Designing a minibinder against a DsrE family protein from Vibrionaceae

Target sequence: MKCLQKLAVLWLMLVSSFAFAQSEQLVAEIISSDSPPVGVVFEVMEWEEGTFTGILNQISHFSDTLKAKHPNIEVAVVSHGSEQFALLKENQGSQSGVHDLTQSLVSNGISVEVCATHASWYGKDASDFADHVEVVERAPMAIRAYQEKGYVLIRM

Starting binder sequence: DDEVEEEIDELLDFLFDKDELEALKEARYLRRRARDDDDEALEALDRAMRRLRRAMLRFIARQRRGSGANPEAFKEMFRAARRARRELYRYANQ

The predicted pose of the binder on its target:
């Protein structure tokens, strides 16, 4: 019992016991480390479309500071909450801030990925999203693939 | 109902990563094996998981009524999942 509980704690620490409010702390820990991870995958999962601009600004800032200290660190963004729908083609005008930030991230080699499975619940598919957005079939599987490559998951 | 349980499992896979799901399975196993003296953190996690299950069932029920995904039920489910994750980490860090 104690050994199994200690193993579960070890695994949860890799996912971050501070995920809800502590993305800044995790980024700071990576920046201060002499042995950074291969990359960071930022997960965005919110229930409101209007929060995405602020979150992308935070991610852009985190990416800049991570790369300033660790130039070879990789960064990816996986969005699969309600906020992902700001990236529909039909919303490019009304959500121009989100689209501009996403295009800036992509131009810097940072993929911004959205979830086809979630989109299908609302009758949308990959072709409904802006061309600069990558659409993955299942966001949880995409995140696991990043983690298997050595990326650290940071929940925004 | 086996179909509902599959849908619950799919929602859990959507809401949590693989390591969190393994930790939740272990916590549920330990809760079922617990004697009369309950761990307060494990009990809090169990309550959060029961609340999450109800929110998932409401989301599924509204989806089945032909409306597609319901935004308010989705929001309630996400909030419940965040609470459950928070309780999972509290339990794991005691």

All structures and effects described here are model predictions, and none has been checked by experiment.

1. What do the binder substitutions E26R in helix 2 and L88R in helix 4 do? Result: Computed binding is essentially unchanged. Neither position makes lasting contact with the target before or after, so the new positive charges probably have no partner. The starting design remains the parent sequence.

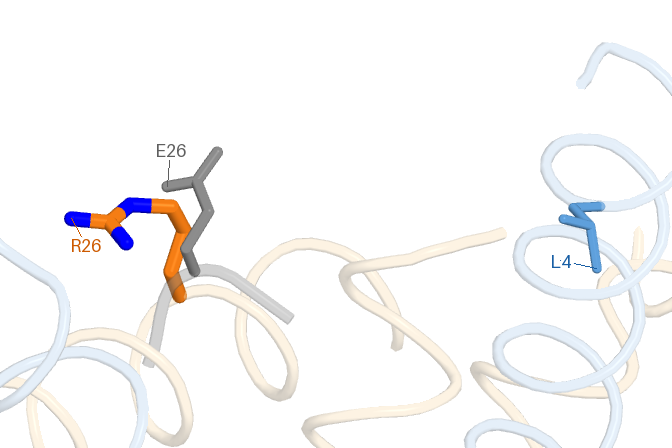
E26R near target L4, with the old side chain in gray, the new one in orange and target residues in blue. The close-ups each come from a single predicted structure, whose polar contacts are dashed; the text counts only contacts that most of the models share.

2. How does the binder respond to L15Y in helix 1 and Q63R in helix 3? Result: The pair is predicted to stabilize the complex. L15 only grazes target M45, whereas Y15 rests against it. Likewise, R63 lies against target W121, which Q63 hardly reaches, and the binder settles into a different position. An aromatic ring suits methionine and arginine can cover a tryptophan face, so either substitution could be responsible. Both enter the parent sequence.

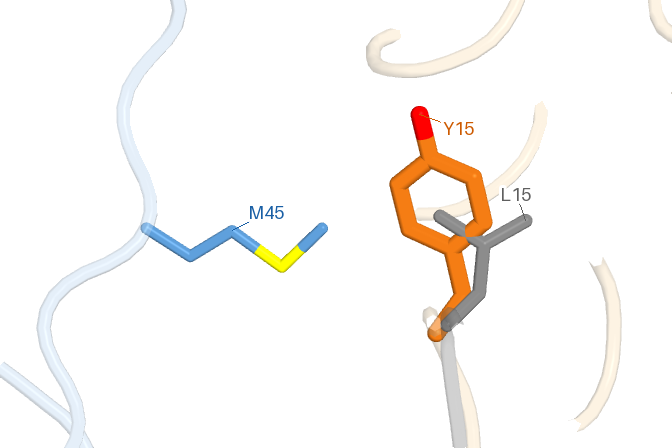
L15Y beside target M45.

3. What follows from R79L and A81S, both in helix 4? Result: Computed binding goes up. R79 has no persistent target contact in the parent sequence, while L79 brushes target W47, and binder F74 now meets that ring too. Position 81 stays out of contact. A more nonpolar setting for W47 may explain the gain, though the substitutions are not tested separately. Both are kept.

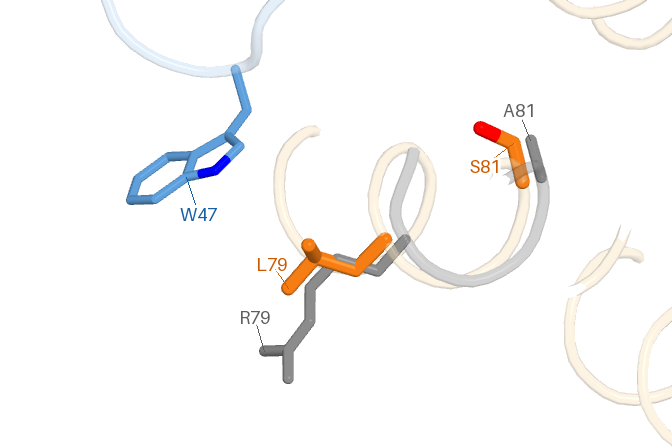
R79L and A81S, shown with target W47.

4. What is the effect of D17T, in the loop after helix 1, with Y91W in helix 4? Result: This design ranks better. D17 gives up a salt bridge to target R155, and T17 only skims R155 and L153. Position 91 touches the target in neither form, while binder D13 gains contact with target P140. These contacts do not readily explain the improvement, but the lost salt bridge appears dispensable. This design becomes the parent sequence.

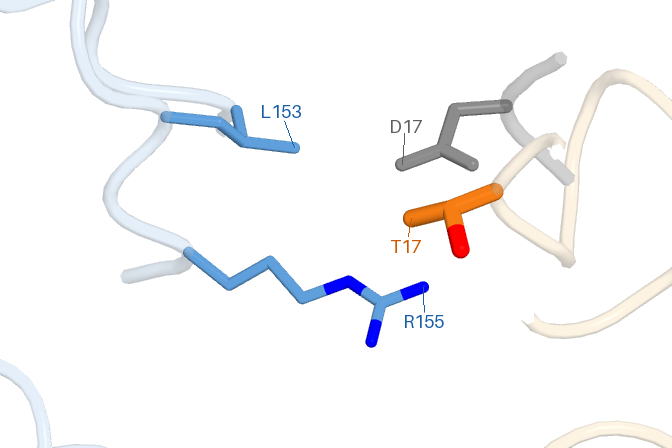
D17T with target L153 and R155.

5. How does the complex fare with F14H in helix 1 and A69G in the loop before helix 4? Result: The substitutions are predicted to destabilize it greatly. F14 nestles among target M45, H80, C115, T117, H118, W121 and P140. H14 hydrogen-bonds to H80 and, through backbone, to R155, but of the original pocket it retains only H80 and P140. G69 loses alanine's backbone hydrogen bond to target W121 and its contact with Y122. The binder moves, and its D13 and R82 lose their links to target P140 and M45. Polar bonds seem a poor exchange for a buried phenyl ring. The parent sequence stays.

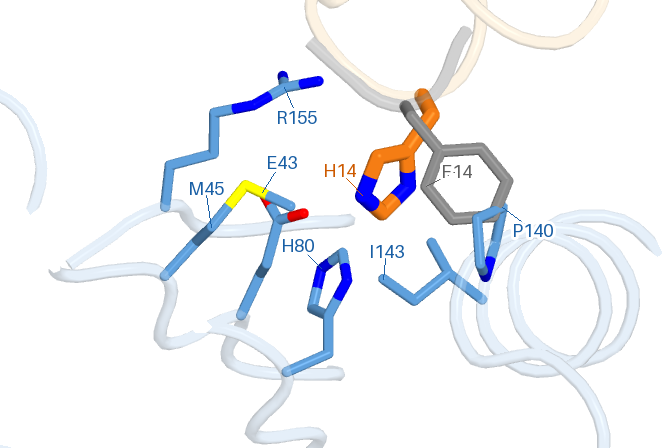
F14H among target M45, H80, P140 and R155, with the old binder laid onto the new pose.

6. What happens with Y15Q in helix 1 and G68F in the loop before helix 4? Result: Computed binding goes down. Q15 only grazes target M45 and R155, giving up tyrosine's firmer contact with M45. F68 reaches target Y122 and G123, where glycine merely brushed W121, but the binder's D13–P140, F14–C115 and R82–M45 links to the target disappear. Either the missing tyrosine or a bulkier, stiffer loop could be the cause. Neither substitution is kept.

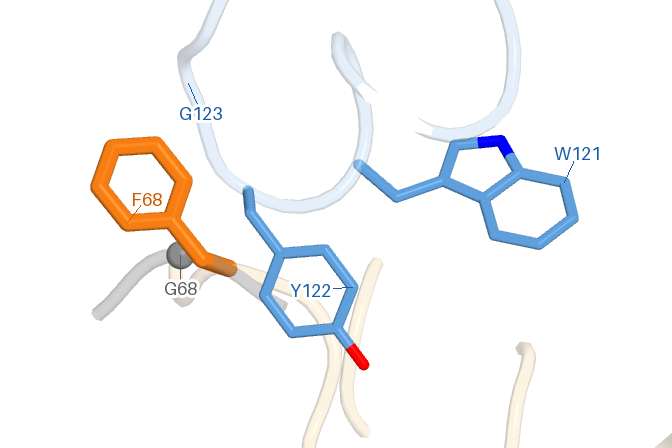
G68F with target W121, Y122 and G123.

7. What does A69G do when paired with its loop neighbor N70D? Result: The design ranks about level with the parent sequence, which is retained. G69 loses alanine's packing against target W121 and Y122 but keeps the backbone hydrogen bond to W121. D70 newly grazes Y122, and binder P71 and F74 pick up Y122 and W121 respectively, perhaps compensating. This tolerance of A69G suggests that F14H does most of the damage in design 5.

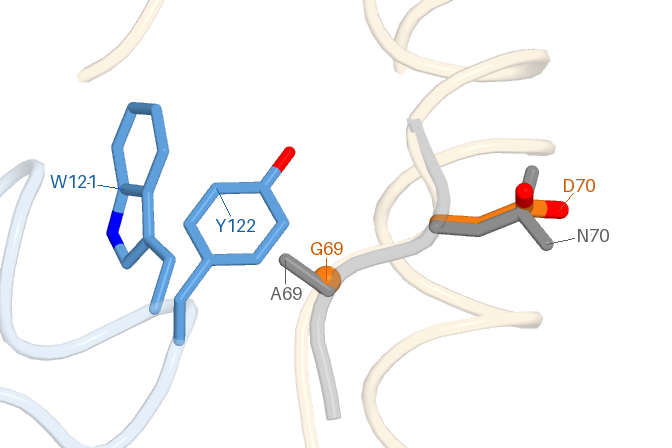
A69G and N70D beside target W121 and Y122.

8. How does N70D behave alongside E26L in helix 2? Result: Predicted binding holds about steady. D70 makes no lasting contact here, while the previously unengaged position 26 now meets target A8. Binder D13, D19 and F74 gain target M141, V15 and W121 respectively, but F14 loses C115 and P140. The gains and losses may cancel, and the parent sequence is unchanged.

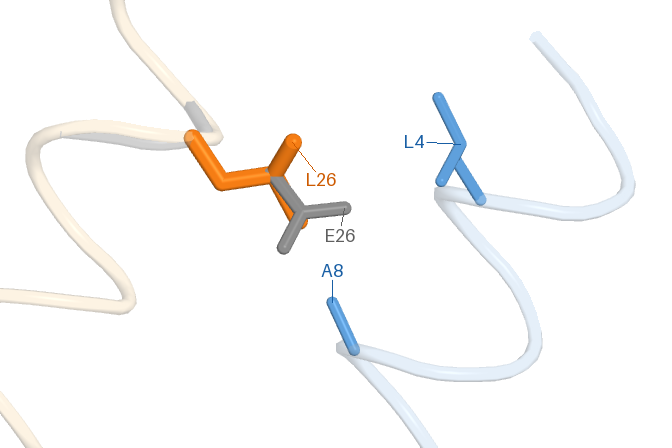
E26L with target L4 and A8, the old binder laid onto the new pose.

9. What comes of Y89R and R90P, near the end of helix 4? Result: They are predicted to diminish binding. Neither position holds a target contact before or after. Binder Y15 gains a backbone hydrogen bond to target R155 and F74 gains W121, but D13 and F14 lose P140, and F14 also loses C115. The effect is presumably indirect, perhaps because proline disturbs the helix or Y89 supports the binder's fold. Both substitutions are dropped.

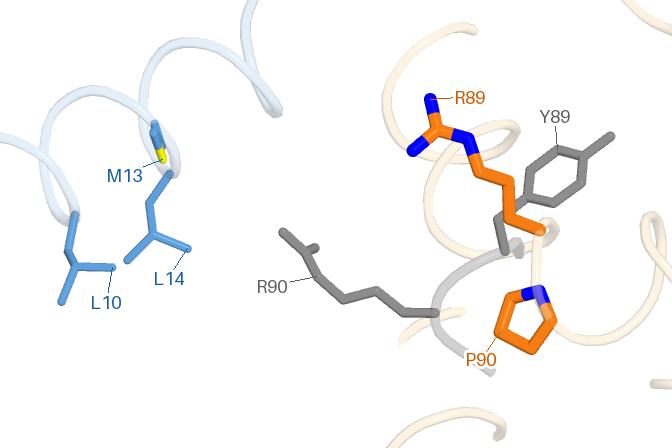
Y89R and R90P, shown with target L10, M13 and L14.

10. How does the design rank with R82P and Y89W in helix 4? Result: It ranks far worse, and no reliable binding arrangement emerges. In the parent sequence, R82 hydrogen-bonds to the backbone of target M45, while Y89 has no stable partner on the target. Proline cannot donate that bond and tends to kink helices, making R82P the likelier cause, though Y89W may contribute. The parent sequence stands.

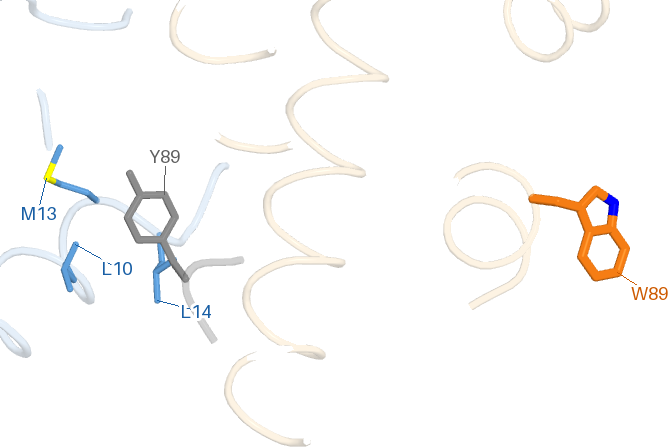
Y89W near target L10, M13 and L14, with the variant laid onto the earlier design's pose.

11. What do F14G and Y15M, adjacent in helix 1, do to the complex? Result: Computed binding falls sharply. Lacking a side chain, G14 only skims target E43, M45, H80 and P140, vacating the pocket that phenylalanine fills. M15 still contacts target M45 and adds a backbone hydrogen bond to R155. The binder repositions, bringing its E20 and Y89 against target M13, and Y89 against S17. As in design 5, losing F14 is the probable cause. The design is set aside.

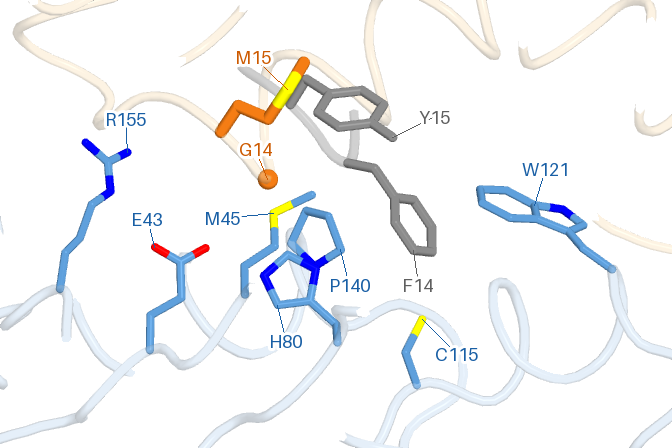
F14G and Y15M among target M45, H80, C115, W121, P140 and R155.

12. What is the outcome of K75F and Y89N in helix 4? Result: They are predicted to destabilize the complex severely, leaving the binder's placement uncertain. K75 originally lies against target W47, and a rigid ring may not fit where the flexible lysine does. Y89 has no regular target contact, yet every design replacing it ranks worse, so a structural role is possible and the blame cannot be assigned. Neither substitution is carried forward.

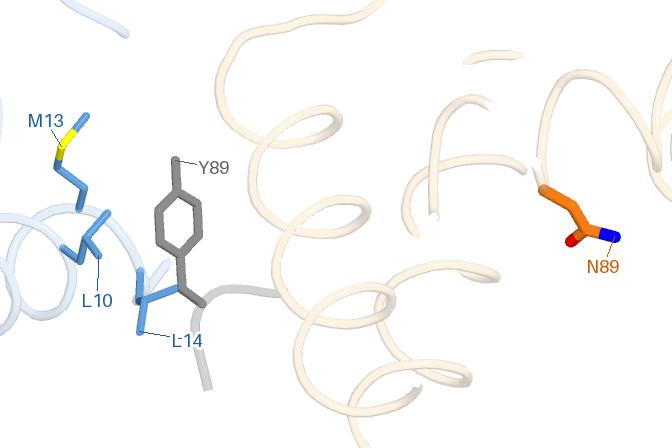
Y89N near target L10, M13 and L14, with the variant laid onto the earlier design's pose.

13. How do Y15D in helix 1 and L88V in helix 4 affect the design? Result: Computed binding drops steeply, and the model finds no convincing way to seat the binder. Y15D puts a short, charged group where a ring covered nonpolar target M45. L88 lies outside the interface and tolerates arginine in design 1, which points toward Y15D, although valine also favors helices less than leucine does. The parent sequence is kept.

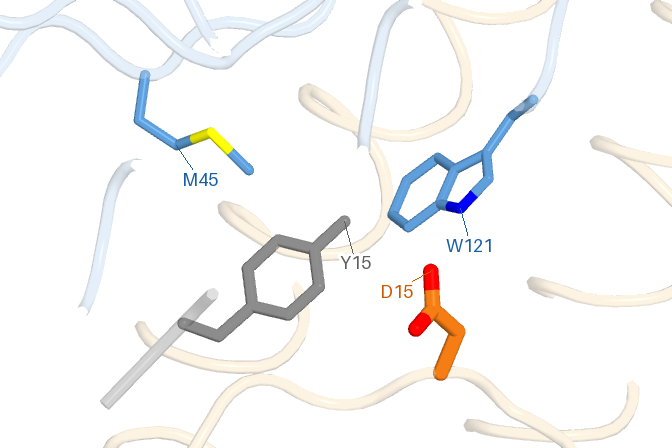
Y15D with target M45 and W121, the variant laid onto the earlier design's pose.

14. What happens when R63M in helix 3 joins R85Q in helix 4? Result: The pair is predicted to diminish binding greatly, with no dependable docked structure. In the parent sequence, R63 lies against target W121, and R85 against target R155 despite their like charges. Removing that repulsion might seem helpful, but arginines can stack together, and methionine cannot offer tryptophan a cation. Either loss could matter, and both arginines stay.

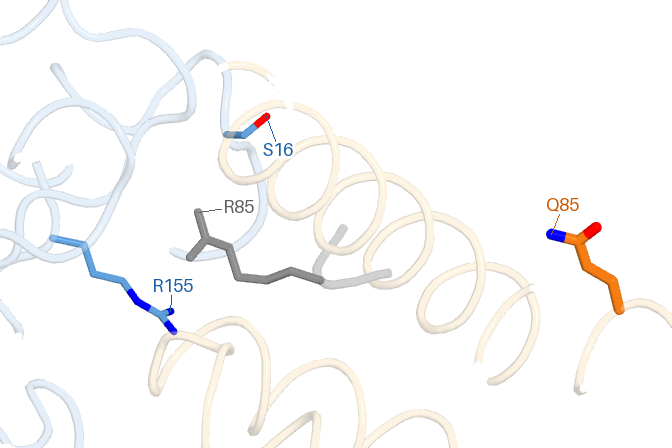
R85Q near target S16 and R155, with the variant laid onto the earlier design's pose.

15. How does the binder fare with D13L in helix 1 and F74M in helix 4? Result: It ranks much worse. D13 forms salt bridges with target R138 and R144 and contacts P140, whereas L13 only brushes these residues. M74 preserves phenylalanine's contacts with target W47 and H118 and adds W121. Binder E10 takes up a salt bridge to R138, while F14 loses target C115. The lost aspartate is the more plausible cause, though it is not isolated. The parent sequence is retained.

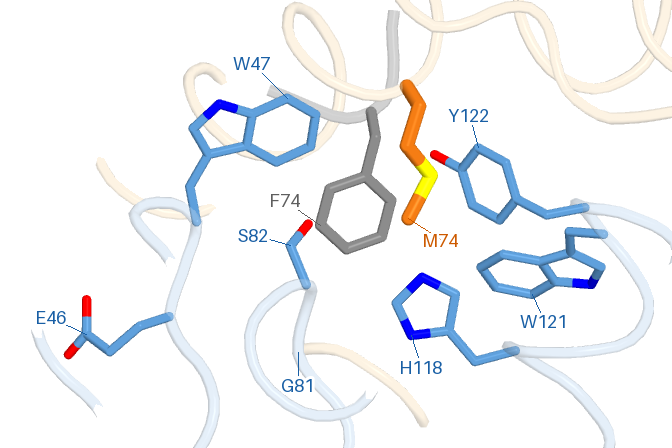
F74M with target W47, H118 and W121.

The best design overall is design 4, which carries L15Y, D17T, Q63R, R79L, A81S and Y91W and ranks far better than the start, with a confidently predicted interface.

Final binder sequence: DDEVEEEIDELLDFYFTKDELEALKEARYLRRRARDDDDEALEALDRAMRRLRRAMLRFIARRRRGSGANPEAFKEMFLASRRARRELYRWANQ

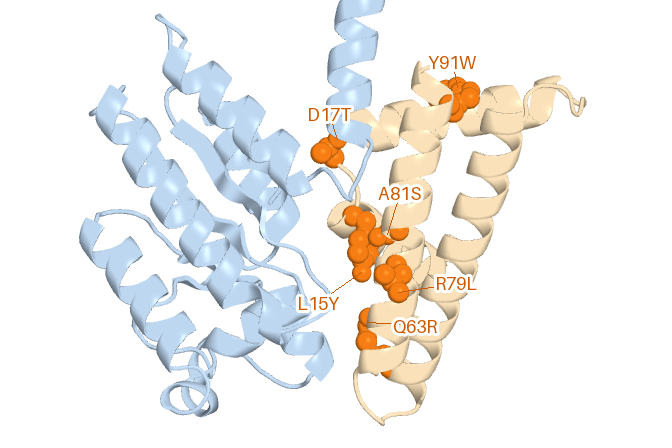
The final complex, with the target in pale blue, the binder in pale orange and side chains that differ from the start as orange spheres.

Although the paired substitutions leave individual contributions uncertain, the predictions favor a nonpolar, aromatic center. Binder F14 fills the pocket around target H80, C115 and H118, and Y15 covers M45. Target W121 is surrounded by binder L11, F14, F59 and R63, with a backbone hydrogen bond from position 69, where alanine or glycine can serve. Target W47 meets the rings of binder F74 and F78 and the long chain of K75.

Around this center, the predictions favor an acid at binder position 13 facing target R138 and R144, and an R82 hydrogen bond to the target M45 backbone. Binder E20 and R85 both sit against target R155, and position 17 need not be acidic. The predictions disfavor small or polar replacements at positions 14 and 15 and proline in helix 4, and they call for caution in replacing R63, K75, R85 or Y89. Changes tried at positions 26 and 70 bring no predicted benefit.